# Side-chain changes in a minibinder against a DUF177 protein

The target is a DUF177 domain-containing protein from Limisphaerales.

Target sequence: MKPLQVSLERLVREEVRLAGTLTAEELELETRDAMIAVAGPLRYAFQVTRVTNDLLLEGRLEIELDCTCVRCLRPVRHRVLLEDWRCVVPLTGPERVIPEGDVVDLTPYVRDDILLAFPLHPLCEPGCPGLLHSESGRAASTGFQEGWGAPSVWSKLDELNLE

Starting binder: QLLDVVVRFVDPRDGEVYELRIKQAKDGRLYAAAIRIEDGRRVQLFIIRVSREMAERLVRRARRLQRLYEAEQERERQ

The two are predicted to dock like this:
Amino acid sequence: MKPLQVSLERLVREEVRLAGTLTAEELELETRDAMIAVAGPLRYAFQVTRVTNDLLLEGRLEIELDCTCVRCLRPVRHRVLLEDWRCVVPLTGPERVIPEGDVVDLTPYVRDDILLAFPLHPLCEPGCPGLLHSESGRAASTGFQEGWGAPSVWSKLDELNLE
Amino acid sequence: QLLDVVVRFVDPRDGEVYELRIKQAKDGRLYAAAIRIEDGRRVQLFIIRVSREMAERLVRRARRLQRLYEAEQERERQ
Repeated sequence: MKPLQVSLERLVREEVRLAGTLTAEELELETRDAMIAVAGPLRYAFQVTRVTNDLLLEGRLEIELDCTCVRCLRPVRHRVLLEDWRCVVPLTGPERVIPEGDVVDLTPYVRDDILLAFPLHPLCEPGCPGLLHSESGRAASTGFQEGWGAPSVWSKLDELNLE
Repeated sequence: QLLDVVVRFVDPRDGEVYELRIKQAKDGRLYAAAIRIEDGRRVQLFIIRVSREMAERLVRRARRLQRLYEAEQERERQ
């Protein structure tokens, strides 16, 4: 039985606690981002509870990444930590999980959520000036990355035309 | 389909209402916009370019967050 498989019948009677590690291969964490590499296994500790028509996953996920700063290209170790991680696995409806017999594999749900926690543009530090701006360090130290998650691009949706 | 998808959800950790929007620009690029609803006002948190795969993951996550909120409300009633 795979590490993140659980019995639905067991979950009717009791909650299940899962803890351990998963390799990038077991999670199928193949990213297409050259700036991010998985540096070690995913560490997980969470419980699974059945609530009416759903499974609730509650706990902690953690993984280390070896990143390359997109501005200055320096290596940086980034720790992804979902300390209050909660996830629902539907048992009914159009998005319901499809069990194999009595067993549900939770791996896809853990994989999706950890990948969503990866940095979109890894930086060695929040205000990295980049290689070409070292002479203007004061301005670069206060600047935000334009176009990518920086606070200065937070505008009302109605003011942004995505057509 | 991902085009012009709007998903509204409540994050159970802070109880705030959020809206995820996936839009495609005329040149084919995909964008995800996150909005928080505060006192009936829409506050845009960010907008970023996303791959198709990331857009699909974001939509699944947003839908699961709303379902998580509903499941936790049901658990509290029991």

All structures and binding effects described here are computed estimates, and none has been tested by experiment.

## Strand 4 and the far end of the helix

Step 1 is F46I, in the binder's fourth strand, where Phe46 has no stable contact with the target. The variant looks like neither a better nor a worse predicted binder than the starting design, which remains the running best. The binder repositions, bringing Ile46 against target Trp148 and Val153, and binder Tyr18, Ala32 and Ile48 against target tryptophans. Extra packing in this region evidently need not bring a gain.

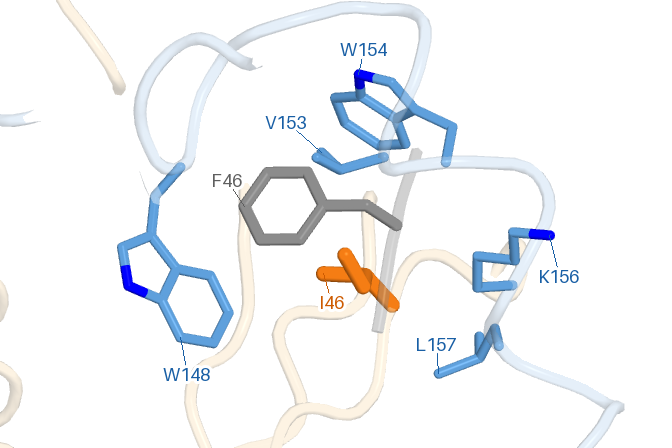
F46I near target Trp148, Val153 and Trp154, with the old side chain gray, the new one orange and target residues blue. Here and below, any dashes link polar atoms that lie close in one sampled model; a bond that most other predictions lack is treated as absent in the text.

Step 2, E72L, replaces a helix glutamate that forms a salt bridge with target Arg86. Per the model, it probably boosts affinity greatly, and it is carried forward. In a shifted pose, Leu72 lies against target Leu56 and Arg86, while binder Glu74 and Arg75 gain packing on target Val51 and Leu56, respectively. A nonpolar side chain may seat the helix on this partly hydrophobic sheet better than an exposed ion pair does.

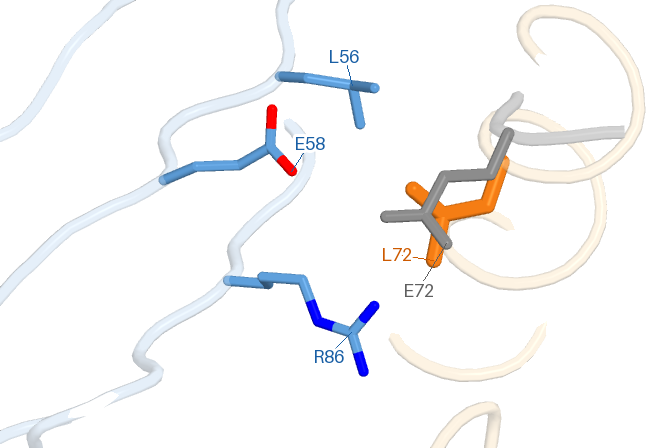
E72L with target Leu56, Glu58 and Arg86.

Step 3, A71K, lengthens the neighboring helix residue, which rests on target Asp54. Given this change, the model would expect sharply diminished binding, so Ala71 stays. Lys71 pairs with Asp54 and hydrogen-bonds to target Thr52, but binder Arg67 loses its hydrogen bonds to target Asn53 and Thr92. The lysine probably crowds a close-fitting site, disturbing more than its salt bridge repays.

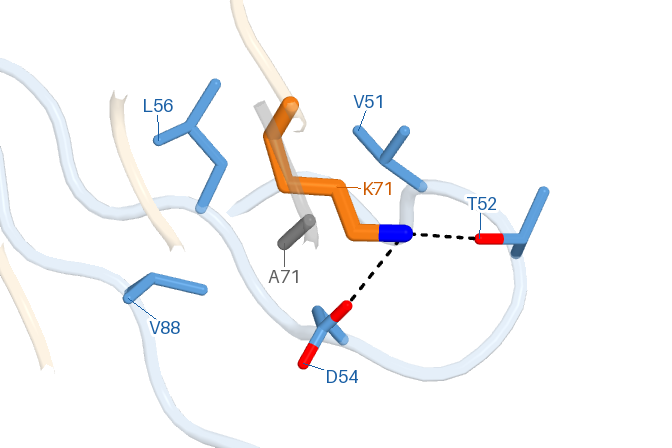
A71K with target Val51, Thr52, Asp54, Leu56 and Val88.

## The helix at target Asp112, and strand 4 at Trp148

Step 4, R60I, removes a helix arginine that pairs with target Asp112. The variant looks like a worse predicted binder than the running best and is dropped. Ile60 makes no lasting contact. Binder Phe46 picks up target Phe144, but binder Arg57 loses packing on target Asp112 and Leu115, and binder Arg63 loses its bridge to target Glu95. Arg60 thus seems to help hold its neighbors against this acidic surface.

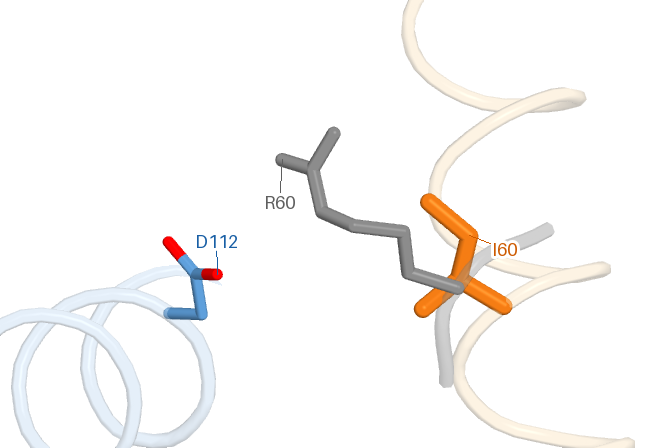
R60I with target Asp112.

Step 5, F46M, changes a strand residue that in the running best lies against target Trp148 and Trp154. Per the model, it probably does not alter affinity, and Phe46 is retained. Met46 keeps only the Trp148 contact. Elsewhere, binder Lys26 reaches target Glu163, while binder Arg61 and Glu74 let go of target Asp113 and Thr52. Together with step 1, this suggests that position 46 accepts varied hydrophobic shapes.

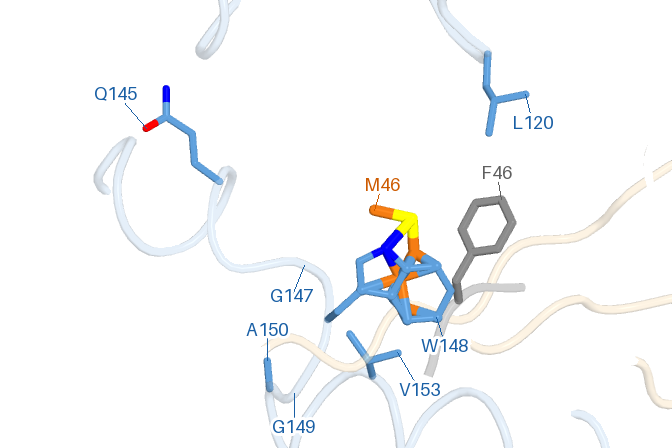
F46M with target residues including Leu120, Trp148 and Val153.

## The helix on the target's sheet, and strand 2

Step 6 is R75M. Near the end of the binder's helix, Arg75 lies across target Val51 and Leu56 and forms a salt bridge with target Glu58. Given methionine, the model would expect greatly diminished binding, and the change is discarded. No reliable bound arrangement emerges. Methionine offers a long nonpolar chain but no charge, which points to the Glu58 pairing as important.

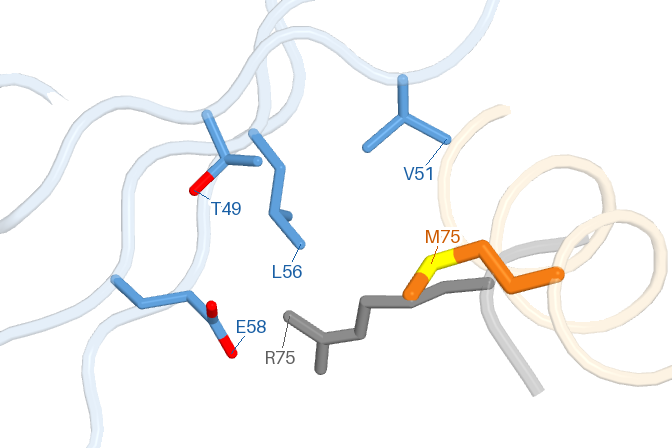
R75M with target Thr49, Val51, Leu56 and Glu58.

Step 7, L68R, puts a charge on a helix residue that nestles against target Arg86 and Val88. The variant looks like a far worse predicted binder than the running best, so Leu68 stays. The model cannot place the binder with confidence. An arginine here would plausibly be repelled by Arg86 and be a poor partner for the nonpolar Val88.

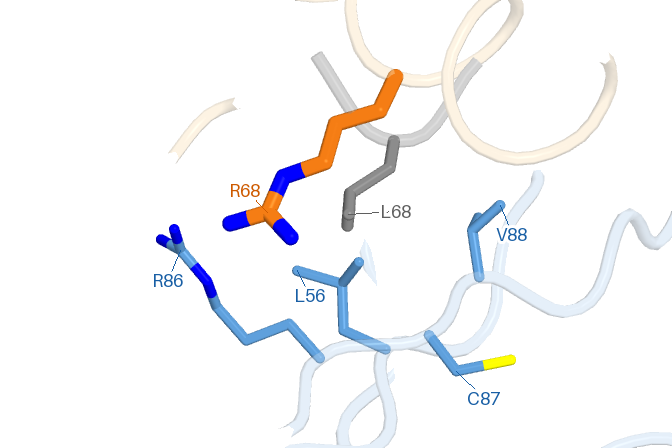
L68R, laid onto the earlier design's pose, with target Leu56, Arg86, Cys87 and Val88.

Step 8, R75H, again replaces the arginine that spans target Val51, Leu56 and Glu58. Per the model, it probably lowers affinity severely, and it is not kept. The binder's placement is uncertain, leaving no dependable contacts to examine. Histidine is shorter and mostly uncharged at neutral pH, so both results at this position fit a need for reach combined with positive charge.

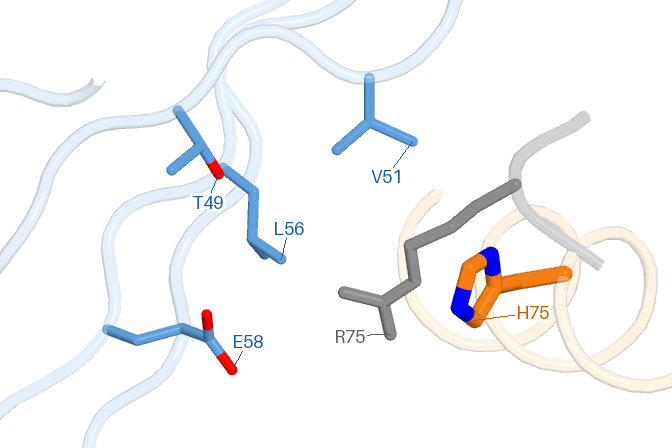
R75H with target Thr49, Val51, Leu56 and Glu58.

Step 9, R21Y, falls in the binder's second strand, where Arg21 has no persistent target partner. Given tyrosine, the model would expect essentially unaltered binding, and the running best stands. The pose moves, but Tyr21 finds no partner either, so the position probably lies outside the working interface.

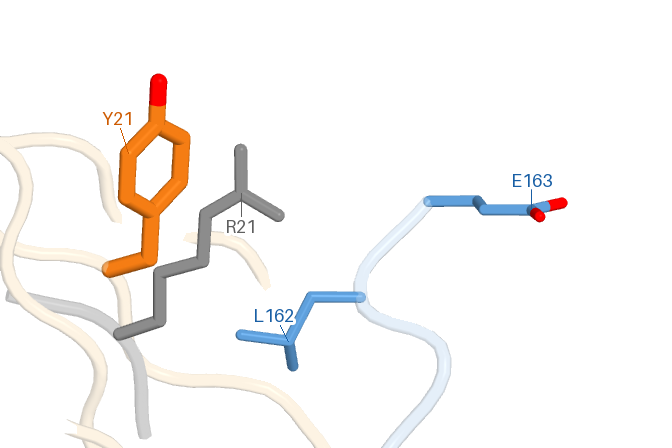
R21Y with target Leu162 and Glu163.

Step 10, E74P, replaces a helix residue that touches target Val51 and hydrogen-bonds to target Thr52. The variant looks like a much worse predicted binder than the running best and is set aside. It yields no trustworthy complex. Proline lacks the backbone NH needed for helical hydrogen bonding and may distort the turn that presents binder Arg75.

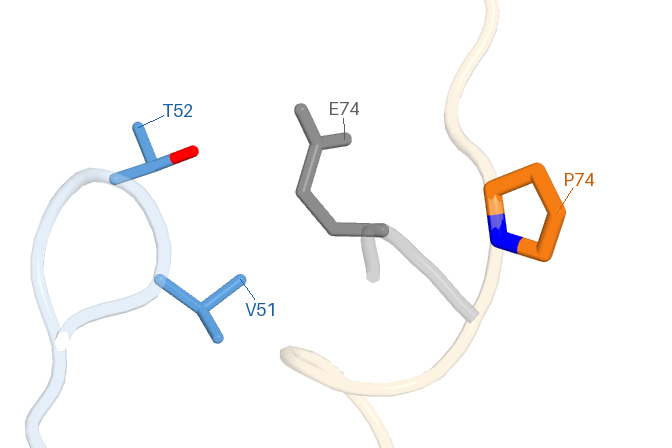
E74P, laid onto the earlier design's pose, with target Val51 and Thr52.

## The loop after strand 1 and the helix face

Step 11, D11N, neutralizes a residue in the binder's first strand that has no regular contact with the target. Per the model, it probably boosts affinity, and it joins E72L in the running best. Asn11 only grazes target Glu159. As the pose adjusts, binder Arg13 hydrogen-bonds to the backbone of target Asp84, although it also approaches the like-charged target Arg86. Shedding a negative charge near an acidic stretch may help, as may the repositioned loop.

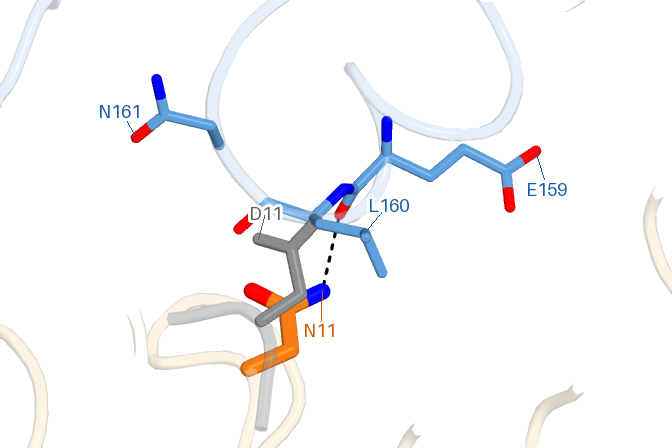
D11N with target Glu159, Leu160 and Asn161.

Step 12, L58F, enlarges a helix residue that sits against target Leu116 and Trp154. Given this change, the model would expect about the same binding, so Leu58 remains. In a shifted pose, Phe58 keeps the Leu116 contact but not Trp154, and binder Arg64 loses its bridge to target Asp113. The site appears to tolerate a ring without profiting from it.

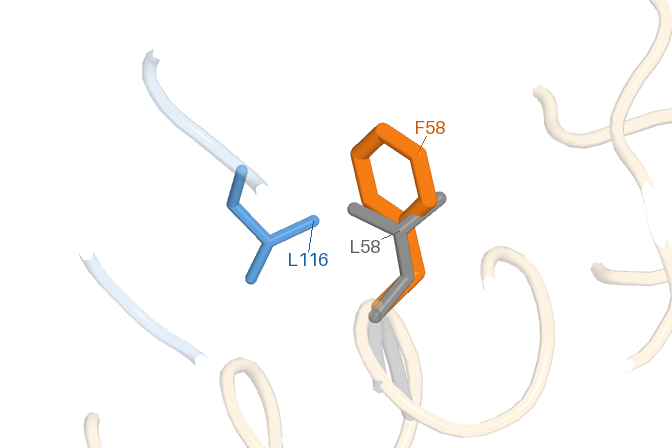
L58F with target Leu116, the old binder laid onto the new pose.

Step 13 is R57Y. In the binder's helix, Arg57 lies along target Asp112, Leu115 and Leu116 and pairs with Asp112, despite the nearby positive charge of target Arg111. The variant looks like a far worse predicted binder than the running best and is dropped. The pose changes and Tyr57 retains only Leu116. Binder Leu58 loses its contact with that leucine, and binder Arg60 its bridge to Asp112. Arginine probably suits this site because its stem covers the leucines while its tip meets the carboxylate.

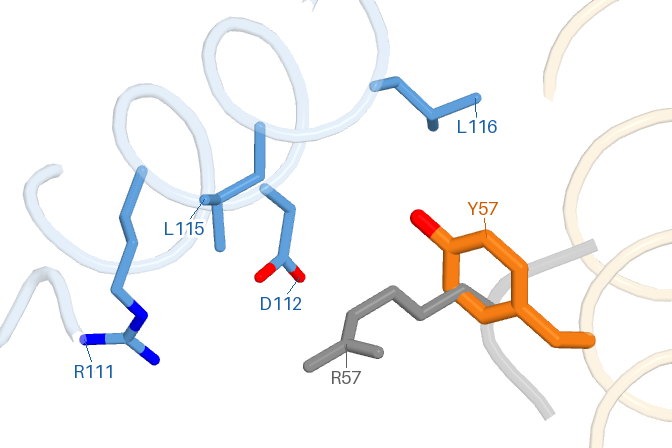
R57Y with target Arg111, Asp112, Leu115 and Leu116.

Step 14, P12F, changes a loop proline that just brushes target Arg86. Per the model, it probably raises affinity, and it is carried forward. With the binder repositioned, Phe12 packs against Arg86, a residue whose flat, charged tip often pairs well with aromatic rings. Binder Arg13 leaves Arg86 and forms a salt bridge with target Asp84, though binder Arg75 now lies near Arg86. Both the ring and the rearranged loop may contribute.

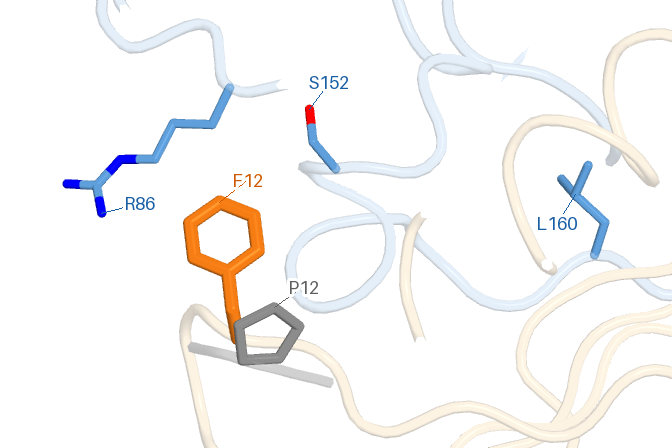
P12F with target Arg86, Ser152 and Leu160.

Step 15, E74R, reverses the charge of the helix residue that contacts target Val51 and Thr52. Given arginine, the model would expect unaltered binding, and Glu74 is kept. The pose shifts, and Arg74 trades those contacts for a salt bridge with target Asp54. This tolerance suggests that the penalty in step 10 comes from proline itself more than from losing glutamate.

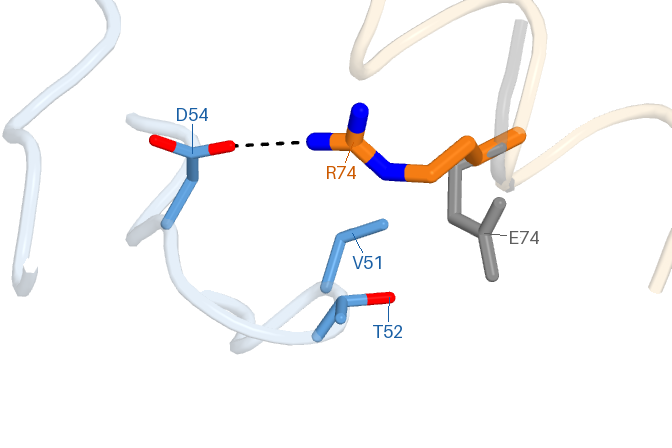
E74R with target Val51, Thr52 and Asp54.

## The resulting interface

The best design overall carries D11N/P12F/E72L. It has a confidently modeled interface and is predicted to bind far better than the starting design.

Final binder: QLLDVVVRFVNFRDGEVYELRIKQAKDGRLYAAAIRIEDGRRVQLFIIRVSREMAERLVRRARRLQRLYEALQERERQ

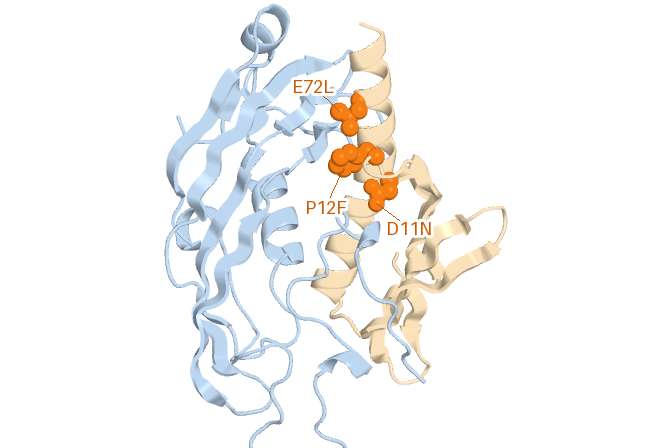
The whole final complex, with the target pale blue, the binder pale orange and the side chains that differ from the start as orange spheres.

Against this target, the predictions favor a helix that combines arginines with compact nonpolar residues. Binder Arg57 and Arg60 engage target Asp112, and Arg75 reaches across the target's sheet to Glu58; every replacement tried for these weakens predicted binding. Binder Arg61, Arg63, Arg64 and Arg67 extend the charged network to target Asp113, Glu95 and Asp54, although they are never varied.

On the sheet, the models prefer leucine to arginine at binder position 68, a small residue at 71, and leucine to glutamate at 72, even though Leu72 has no steady contact in the final model. Around the binder's loop, they favor a neutral amide at 11 and an aromatic ring at 12, facing target Arg86. Position 21 appears permissive, 46 and 58 accept the other hydrophobic residues tried, and 74 takes either charge.

The predictions argue against removing the anchoring arginines, adding long positive side chains at 68 or 71, or placing proline at 74. An added salt bridge is no assurance of a predicted gain, especially when it disrupts neighboring contacts.